The surface this binder covers, on an MmcQ/YjbR family DNA-binding protein from Bacillota, is a patch of aromatic side chains spread over strands and loops, with lysines, an arginine and other polar residues around it. The binder is a 91-residue helical miniprotein. Nothing here is measured: all structures and effects on binding are computed predictions.

Target sequence: MNRNNFINYLQQEYICDVDYPWEKYPDYVVIRRRDNQKWFAGIFAIKGYQLGQDTNEPMDVVNLKCEPDLIPNLIRESGIYPAYHMNKQHWISMDIERYEDIEKLKMLVDMSYRLVGKK

Starting binder sequence: MKELLEKLLDEIKEDYEEGVEEIETADDVQDFYDELAFKYLVLYMDAIVEKAKEQGKNEKQQQKVLDLAHDEAMALGDVLLEEFKEELAAQ

Predicted structure:
């Protein structure tokens, strides 16, 4: 799913606010739950080496909160990584454009939205 | 480089203290910290790169400094996060 379609999907499916916290990084976008203003999706334009990949290719990633017990198995999948710049015990990063299972991506977004709202 | 790291941690502490009244649980501390840490880490990494460029480091050397600075910031941030959780539990 390309970055813009993914952001549009989030705005259609969730009651949320789109935030650009860094003037110097206009491609760094945070999606907050409207009811508590907590991040449930952070969308960042980065390079593969910033996730420990042996590549300088650009990536659009989403950081999502995740159940800690699921993370070890999830990060074994192609397109799912330990979180960029966030707590790797509670967050993952996903390659938005290259991850092929769109329904699983949507399910992981739902998990993040639920986790930041309930506990 | 230590000066920048101290500034990062101080800014996280200041913003945490401004928001602490809305924090009721350890999960709230975790979420609030994760957001603050990311917010300021982006600025910190930018400052580290600029300092490395002023020192004449090439792109490979810059990336090496960034990796080390990132790892150090995350480790000290984990200590700070545990302090916040301990303060909540003591209330």
């Amino acid at each position: 799913m390309n970055r813009n379609n993914f952001i549009n999907y989030l705005q259609q499916e969730y009651i949320c606010d789109v935030d650009y916290p860094w003037e110097k990084y206009p491609d760094y976008v945070v999606i907050r739950r409207r009811d508590n203003q907590k991040w449930f999706a952070g969308i960042f334009a980065i390079k593969g080496y910033q996730l420990g990949q042996d590549t300088n290719e650009p990536m659009d990633v989403v950081n999502l909160k995740c159940e800690p017990d699921l993370i070890p198995n999830l990060i074994r999948e192609s397109g799912i990584y330990p979180a960029y710049h966030m707590n790797k015990q509670h967050w993952i990063s996903m390659d938005i454009e290259r991850y092929e299972d769109i329904e699983k991506l949507k399910m992981l977004v739902d998990m993040s939205y639920r986790l930041v709202g309930k506990k | 480089m230590k000066e920048l790291l101290e500034k990062l941690l101080d800014e996280i502490k200041e913003d945490y203290e401004e928001g602490v009244e809305e924090i009721e649980t350890a999960d709230d501390v975790q979420d609030f910290y994760d957001e603050l840490a990311f917010k300021y880490l982006v600025l910190y990494m930018d400052a580290i790169v600029e300092k490395a460029k002023e020192q004449g480091k090439n792109e490979k050397q810059q990336q090496k400094v960034l990796d080390l600075a990132h790892d150090e910031a995350m480790a000290l941030g984990d200590v700070l996060l545990e302090e916040f959780k301990e303060e909540l539990a003591a209330q």

The binder's second helix lays Phe38 and Val42 against the target's aromatic patch and presents a row of acidic residues, while its third helix reaches target Tyr49 and His85. Every change is made in the binder and judged against the parent sequence, meaning the best design up to that point.

The first trial is Asp34Phe, replacing a carboxylate that hydrogen-bonds to target Trp91. This change is likely a major setback. The variant has no reliably placed complex, so there are no new contacts to read. A phenyl ring cannot take over the hydrogen bond and may be too bulky here.

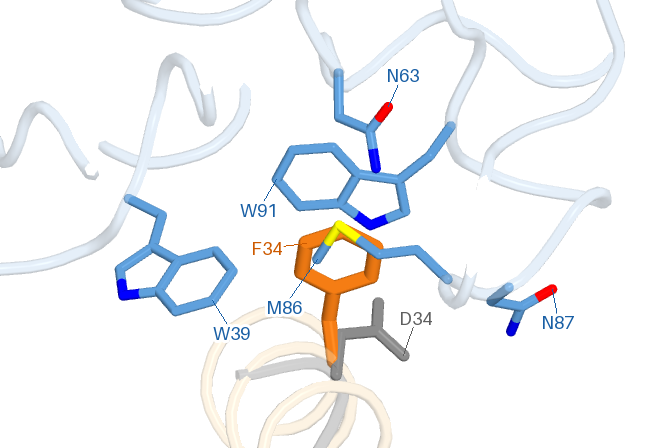
Asp34Phe, overlaid on the parent's pose near target Asn87 and Trp91, with the old side chain gray, the new one orange and target residues blue. The close-ups each come from a single predicted structure, whose polar contacts are dashed; the discussion ignores those that don't recur across predictions.

Next come Met74Glu and Leu81Ile, in the third helix, where the old residues only graze target Met86 and Asn87, respectively. Next to the parent sequence, this variant is predicted to bind far better. Glu74 rests on target Asn87 and hydrogen-bonds to the Lys88 backbone, while Ile81 makes no lasting contact. Binder Met45 also settles against target Tyr25, and binder Gln63 engages target Gln50. A polar anchor on the loop is a plausible explanation, though this trial cannot separate the changes. Both are carried forward.

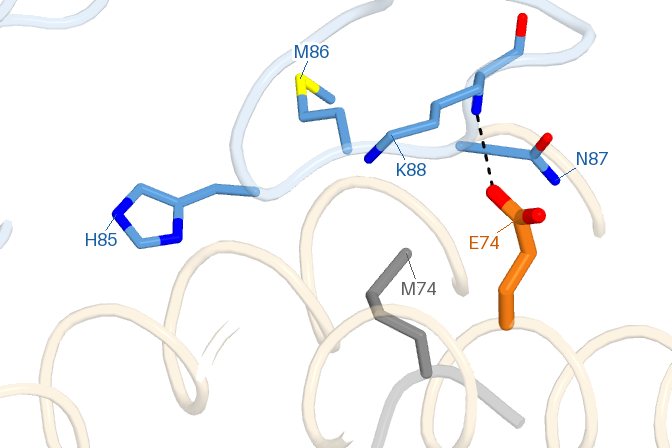
Met74Glu beside target His85, Met86, Asn87 and Lys88.

Asp27Glu is paired with Glu35Met. Asp27 brushes target Lys118 and Lys119, and Glu35 lies against target Trp39, hydrogen-bonding to its backbone. Against the target, this form is expected to perform far worse than the parent. Glu27 gains a salt bridge to target Lys65 and Met35 contacts Lys38 and Trp39, but the backbone hydrogen bond goes, as does the one from binder Gln63 to target Gln50. Losing the carboxylate at 35 is my suspicion, although either change could be responsible.

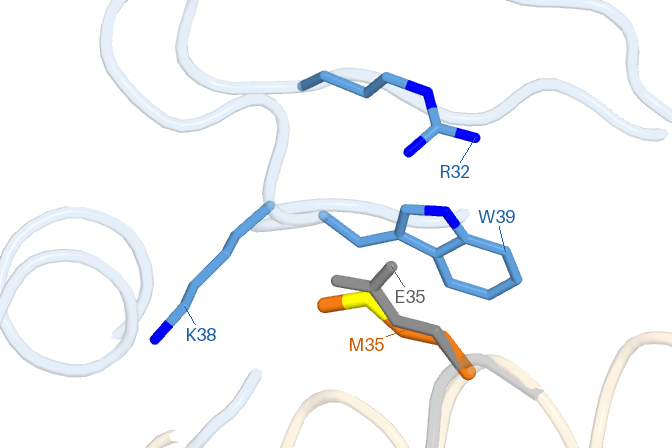
Glu35Met with target Arg32, Lys38 and Trp39.

Asp46Val replaces a residue that forms a salt bridge with target Lys24 and a hydrogen bond with Tyr25. If tested, it should come out well behind the parent. No dependable binding mode emerges. Valine can make neither polar interaction, which suggests that this end of the helix relies on them.

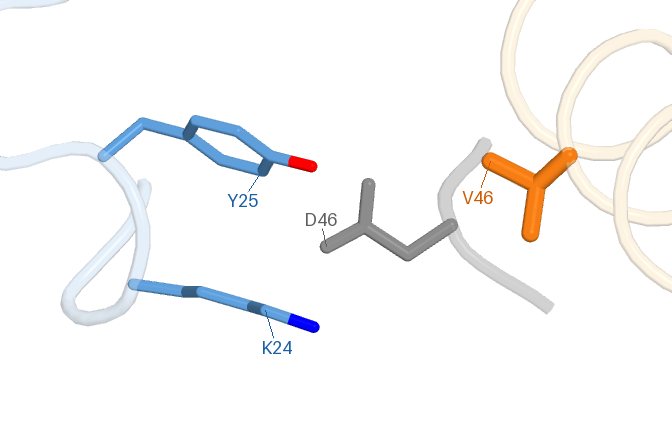
Asp46Val, overlaid on the parent's pose next to target Lys24 and Tyr25.

Asp34Tyr returns to the aspartate that touches and hydrogen-bonds to target Trp91. It is likely a severe setback, and the binder's placement is again uncertain. Adding a hydroxyl to the ring does not help, presumably because it sits much too far out to stand in for a short carboxylate.

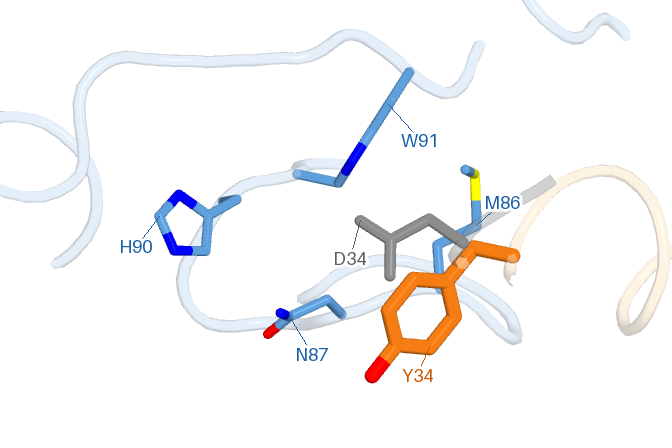
Asp34Tyr among target Met86, Asn87, His90 and Trp91.

Phe38Val shrinks the side chain that sits among target Trp22, Trp39, Phe44, His85 and Met86. The variant is predicted to bind about as well as the parent. Valine keeps these neighbours apart from Phe44, and binder Asp34 picks up a hydrogen bond to target Asn87. A smaller hydrophobic group apparently suffices, perhaps helped by that adjustment. The parent keeps Phe38.

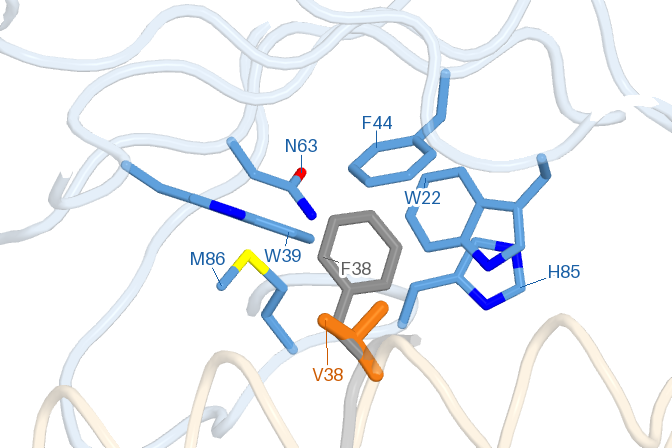
Phe38Val surrounded by target Trp22, Trp39, Phe44, His85 and Met86.

Glu74Met restores the original methionine while leaving Ile81, exchanging the glutamate that contacts target Asn87 and the Lys88 backbone. This form is modelled to perform worse than the parent. Met74 leans on target His85 and Met86 instead. Contacts shift elsewhere too, with binder Gln30 leaving target His90 and binder Met45 leaving Tyr25. The isolated reversal credits Glu74 with at least part of the earlier gain, probably because this loop rewards hydrogen bonding more than nonpolar contact. Glu74 stays.

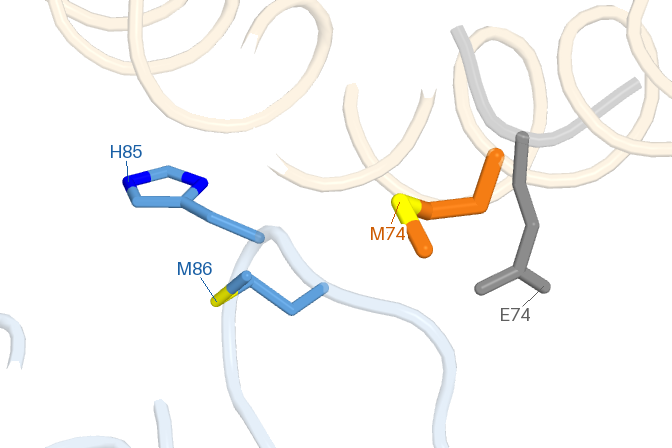
Glu74Met near target His85 and Met86, with the old binder overlaid on the new pose.

Glu72Met alters a third-helix residue with no persistent target contact. In a test, it should finish about level with the parent. The methionine does not engage the target either, which probably explains the indifference, although binder His70 gains a hydrogen bond to the target's Met86 backbone. The change is not kept.

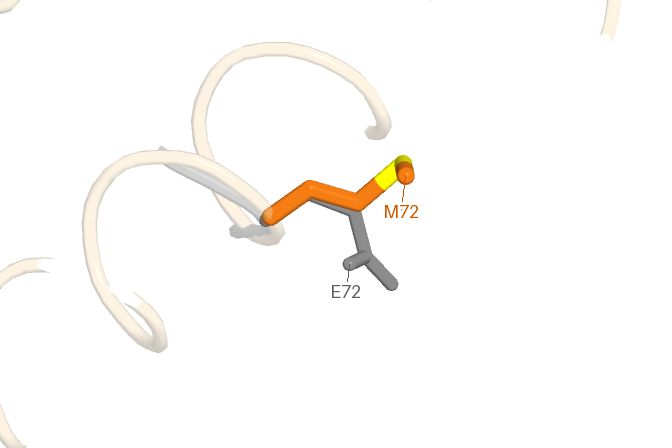
Glu72Met, with no target residue near enough to draw.

Asp34Ile and Met45Val are tried together, at residues that contact target Trp91 and Tyr25, respectively. The pair is likely a large setback, and the modelling cannot settle on a complex. The result fits a need for aspartate at 34, but shortening Met45 could also cost something, as could putting two β-branched residues into one helix.

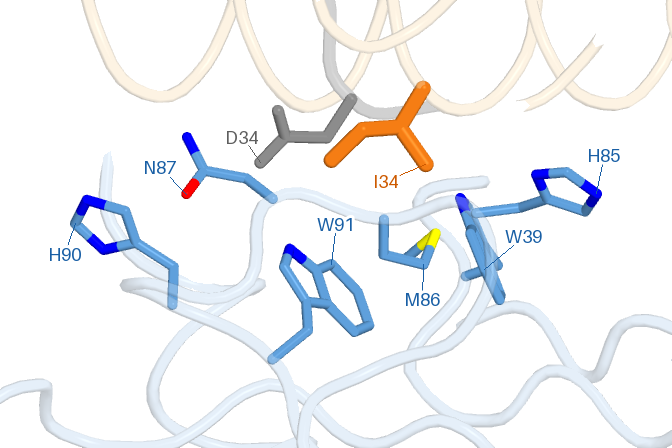
Asp34Ile near target Trp39, Asn87, His90 and Trp91.

Another trial combines Glu35Arg, Asp46Gly and Leu66Phe. Glu35 holds target Trp39, Asp46 pairs with Lys24 and Tyr25, and Leu66 skims Gln50 and Tyr84. Predicted binding is far worse than the parent's, with no trustworthy pose. Arginine brings positive charge toward target Arg32 and Lys38, and glycine removes a salt bridge while loosening the helix. Either might be enough, and the effect of Phe66 cannot be read.

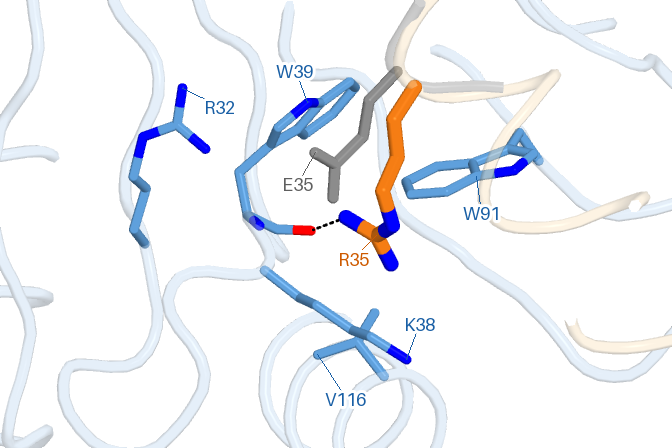
Glu35Arg with target Arg32, Lys38, Trp39 and Trp91.

Lys60Arg swaps one basic residue for another at a third-helix position lacking any stable contact. Against the target, the Lys60Arg form is expected to perform better than the parent. Arg60 lies against target Tyr49, and in subsequent models it also reaches Asp54 and Asn56. The flat guanidinium group probably suits an aromatic neighbour better than lysine's amine does. Arg60 joins the parent sequence.

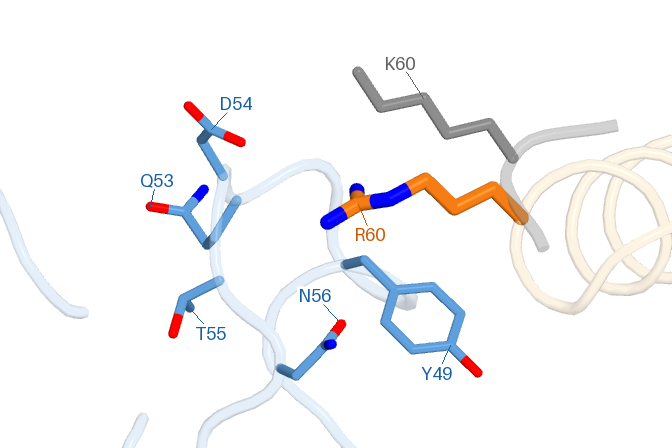
Lys60Arg beside target Tyr49, Asp54 and Asn56.

Gln30Met comes with Leu41Gln. Gln30 rests on target His90, and Leu41 makes only glancing contact with His85. If tested, the pair should fall far behind the parent. Gln41 hydrogen-bonds to both the backbone and side chain of target His85, but Met30 leaves His90 and merely brushes Asn87. Binder Lys39 and Leu43 lose target Trp22, and binder Met45 loses Tyr25. The new bonds may come at the price of a shifted helix, though neither change can be blamed alone.

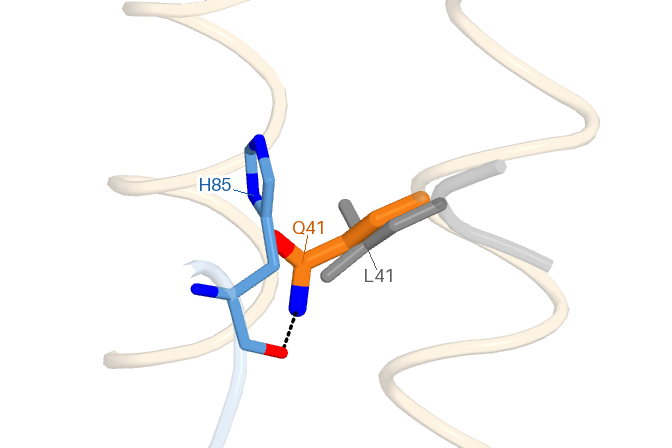
Leu41Gln next to target His85.

Asp28Glu, Glu35Met and Arg60Lys arrive together. Asp28 forms a salt bridge with target Lys38, Glu35 forms one with Arg32 and hydrogen-bonds to Trp39, and Arg60 lies on Tyr49. The combination is likely a heavy setback. Glu28 contacts target Lys119 instead, Met35 retains only nonpolar contact with Trp39, and Lys60 scarcely reaches Asp54. Each position gives up an interaction, so the cost may well be shared.

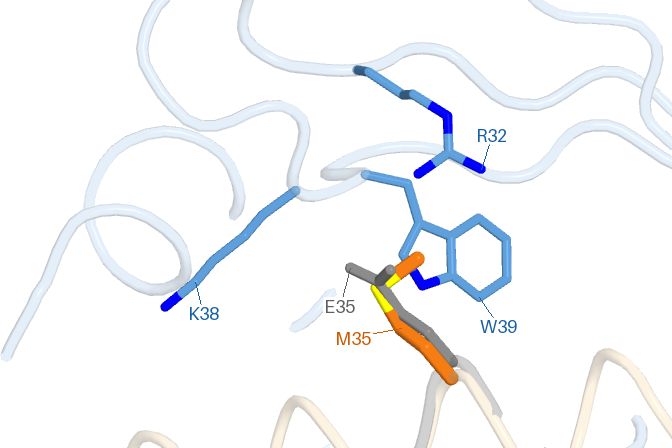
Glu35Met in this combination, shown with target Arg32, Lys38 and Trp39.

Lys39Gln changes a residue whose link to target Trp22 is a backbone hydrogen bond. Next to the parent, the variant is predicted to bind better. Gln39 now sits against Trp22. Removing a positive charge near target Arg32 may help as well, though that is an inference from proximity. The glutamine is carried forward.

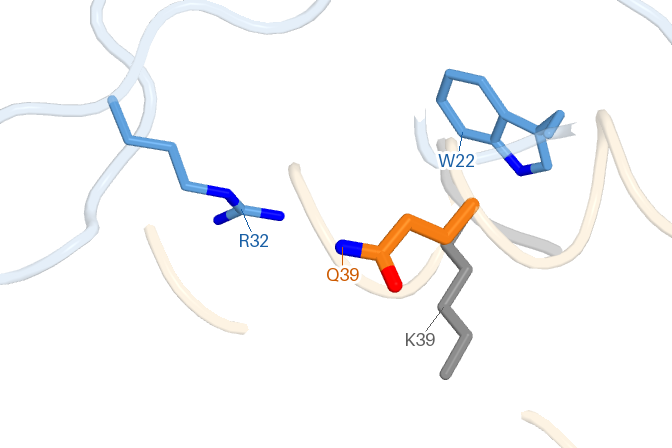
Lys39Gln with target Trp22 and Arg32.

Phe38Trp, Leu43Glu and His70Phe make up the next trial. Phe38 sits in the aromatic patch, Leu43 touches target Trp22, and His70 contacts target His85 and Met86, hydrogen-bonding to the His85 backbone. This form is expected to perform worse than the parent. Trp38 keeps target Trp39, Phe44 and Met86 but loses Trp22, Tyr28 and His85. Glu43 still touches Trp22, and Phe70 keeps its neighbours without the hydrogen bond. A poorly fitting indole and that missing bond are both plausible causes.

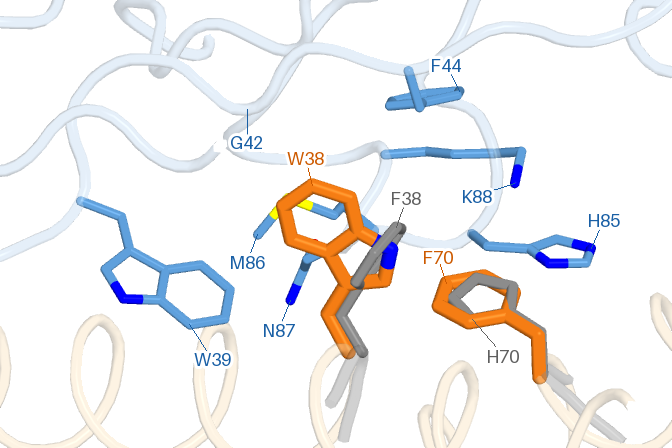
Phe38Trp and His70Phe near target Trp39, Phe44, His85 and Met86.

Glu35Asp is combined with Arg60His. Glu35 bonds to target Arg32 and Trp39, while Arg60 engages Tyr49, Asp54 and Asn56. In a test, the variant should trail the parent by a wide margin. Asp35 keeps the salt bridge and still touches Trp39, but no longer hydrogen-bonds to it, and His60 keeps only Tyr49. Both replacements are shorter, so reach seems to matter at one or both positions.

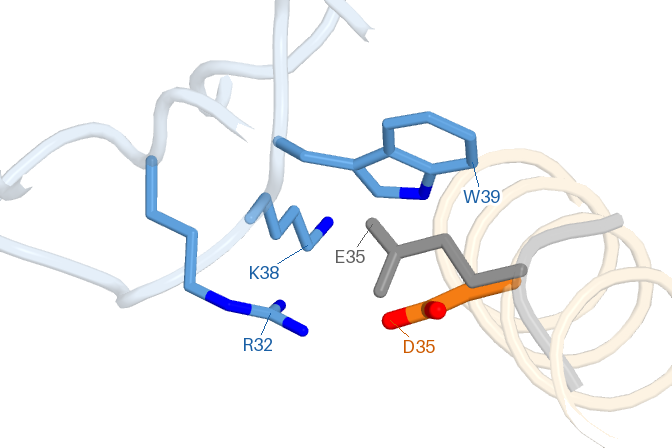
Glu35Asp with target Arg32, Lys38 and Trp39.

Phe38Tyr, Gln63Met and Asp67Gln are tried as a group. Phe38 occupies the aromatic patch, Gln63 touches target Tyr49 and hydrogen-bonds to Gln50 and Tyr84, and Asp67 hydrogen-bonds to target His85. Together they are likely a major setback. Tyr38 loses target Trp22, Tyr28 and Phe44, Met63 merely touches Gln50, and Gln67 only grazes Lys88. Binder Arg60 also lets go of target Tyr49 and Asn56. Thinner packing and a weakened polar network could both contribute.

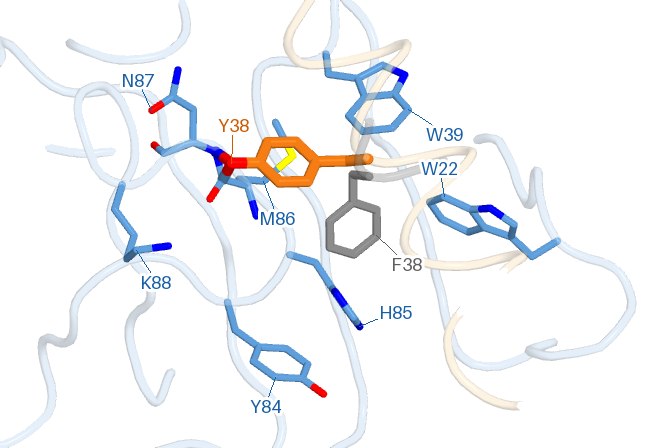
Phe38Tyr among target Trp22, Trp39, Tyr84, His85 and Met86.

Leu8Met, Gln62Glu and Ala75Lys all alter residues with no sustained target contact. The variant is predicted to bind better than the parent. None of the new side chains engages the target, and binder Leu43 actually loses target Trp22, so the contacts do not explain the gain. An effect on the binder's own fold is possible. All three are kept.

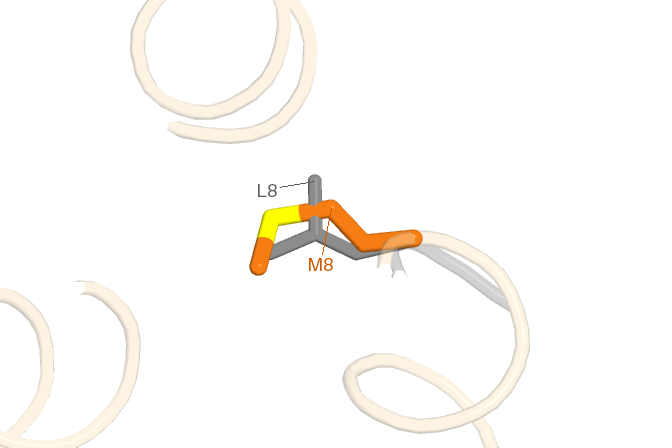
Leu8Met, with no target residue close enough to show.

That variant is the best design overall, predicted to bind far better than the starting one and with a confidently modelled interface. It carries Leu8Met, Lys39Gln, Lys60Arg, Gln62Glu, Met74Glu, Ala75Lys and Leu81Ile.

Final binder sequence: MKELLEKMLDEIKEDYEEGVEEIETADDVQDFYDELAFQYLVLYMDAIVEKAKEQGKNERQEQKVLDLAHDEAEKLGDVLIEEFKEELAAQ

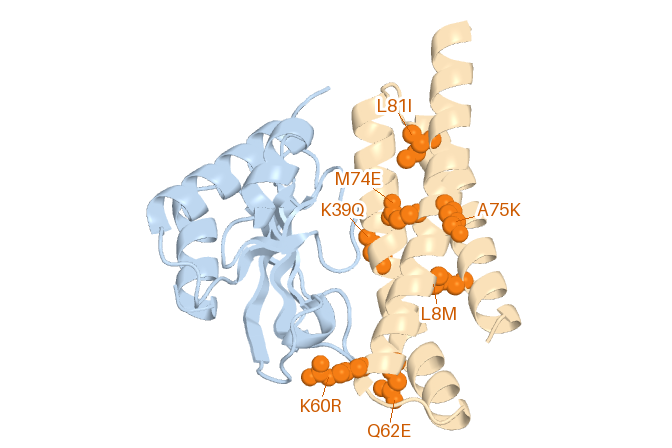
The whole final complex, with the target pale blue, the binder pale orange and side chains that differ from the start as orange spheres.

For this target, the predictions favor a hydrophobic centre held by well-placed polar groups. Binder Phe38, Leu41, Val42 and Met45 cover the aromatic patch. Position 38 tolerates valine, whereas tryptophan and tyrosine appear only in poorer combinations. Around that centre, the models prefer Asp34 at target Trp91, Asp46 at Lys24 and Tyr25, and neutral Gln39 against Trp22. Glu35, spanning target Arg32 and Trp39, also looks important, though it is never changed alone. Binder Asp28 and Asp31 complete the acidic row, facing target Lys38 and, for Asp31, Lys65.

On the third helix, the predictions favor Arg60 at target Tyr49 and Asp54, and Glu74 at the Asn87 loop, with Gln63 and His70 supplying hydrogen bonds in between. They argue against trading the interface carboxylates for hydrophobic side chains, even beside a tryptophan or tyrosine, and caution against shortening the polar residues that must reach their partners.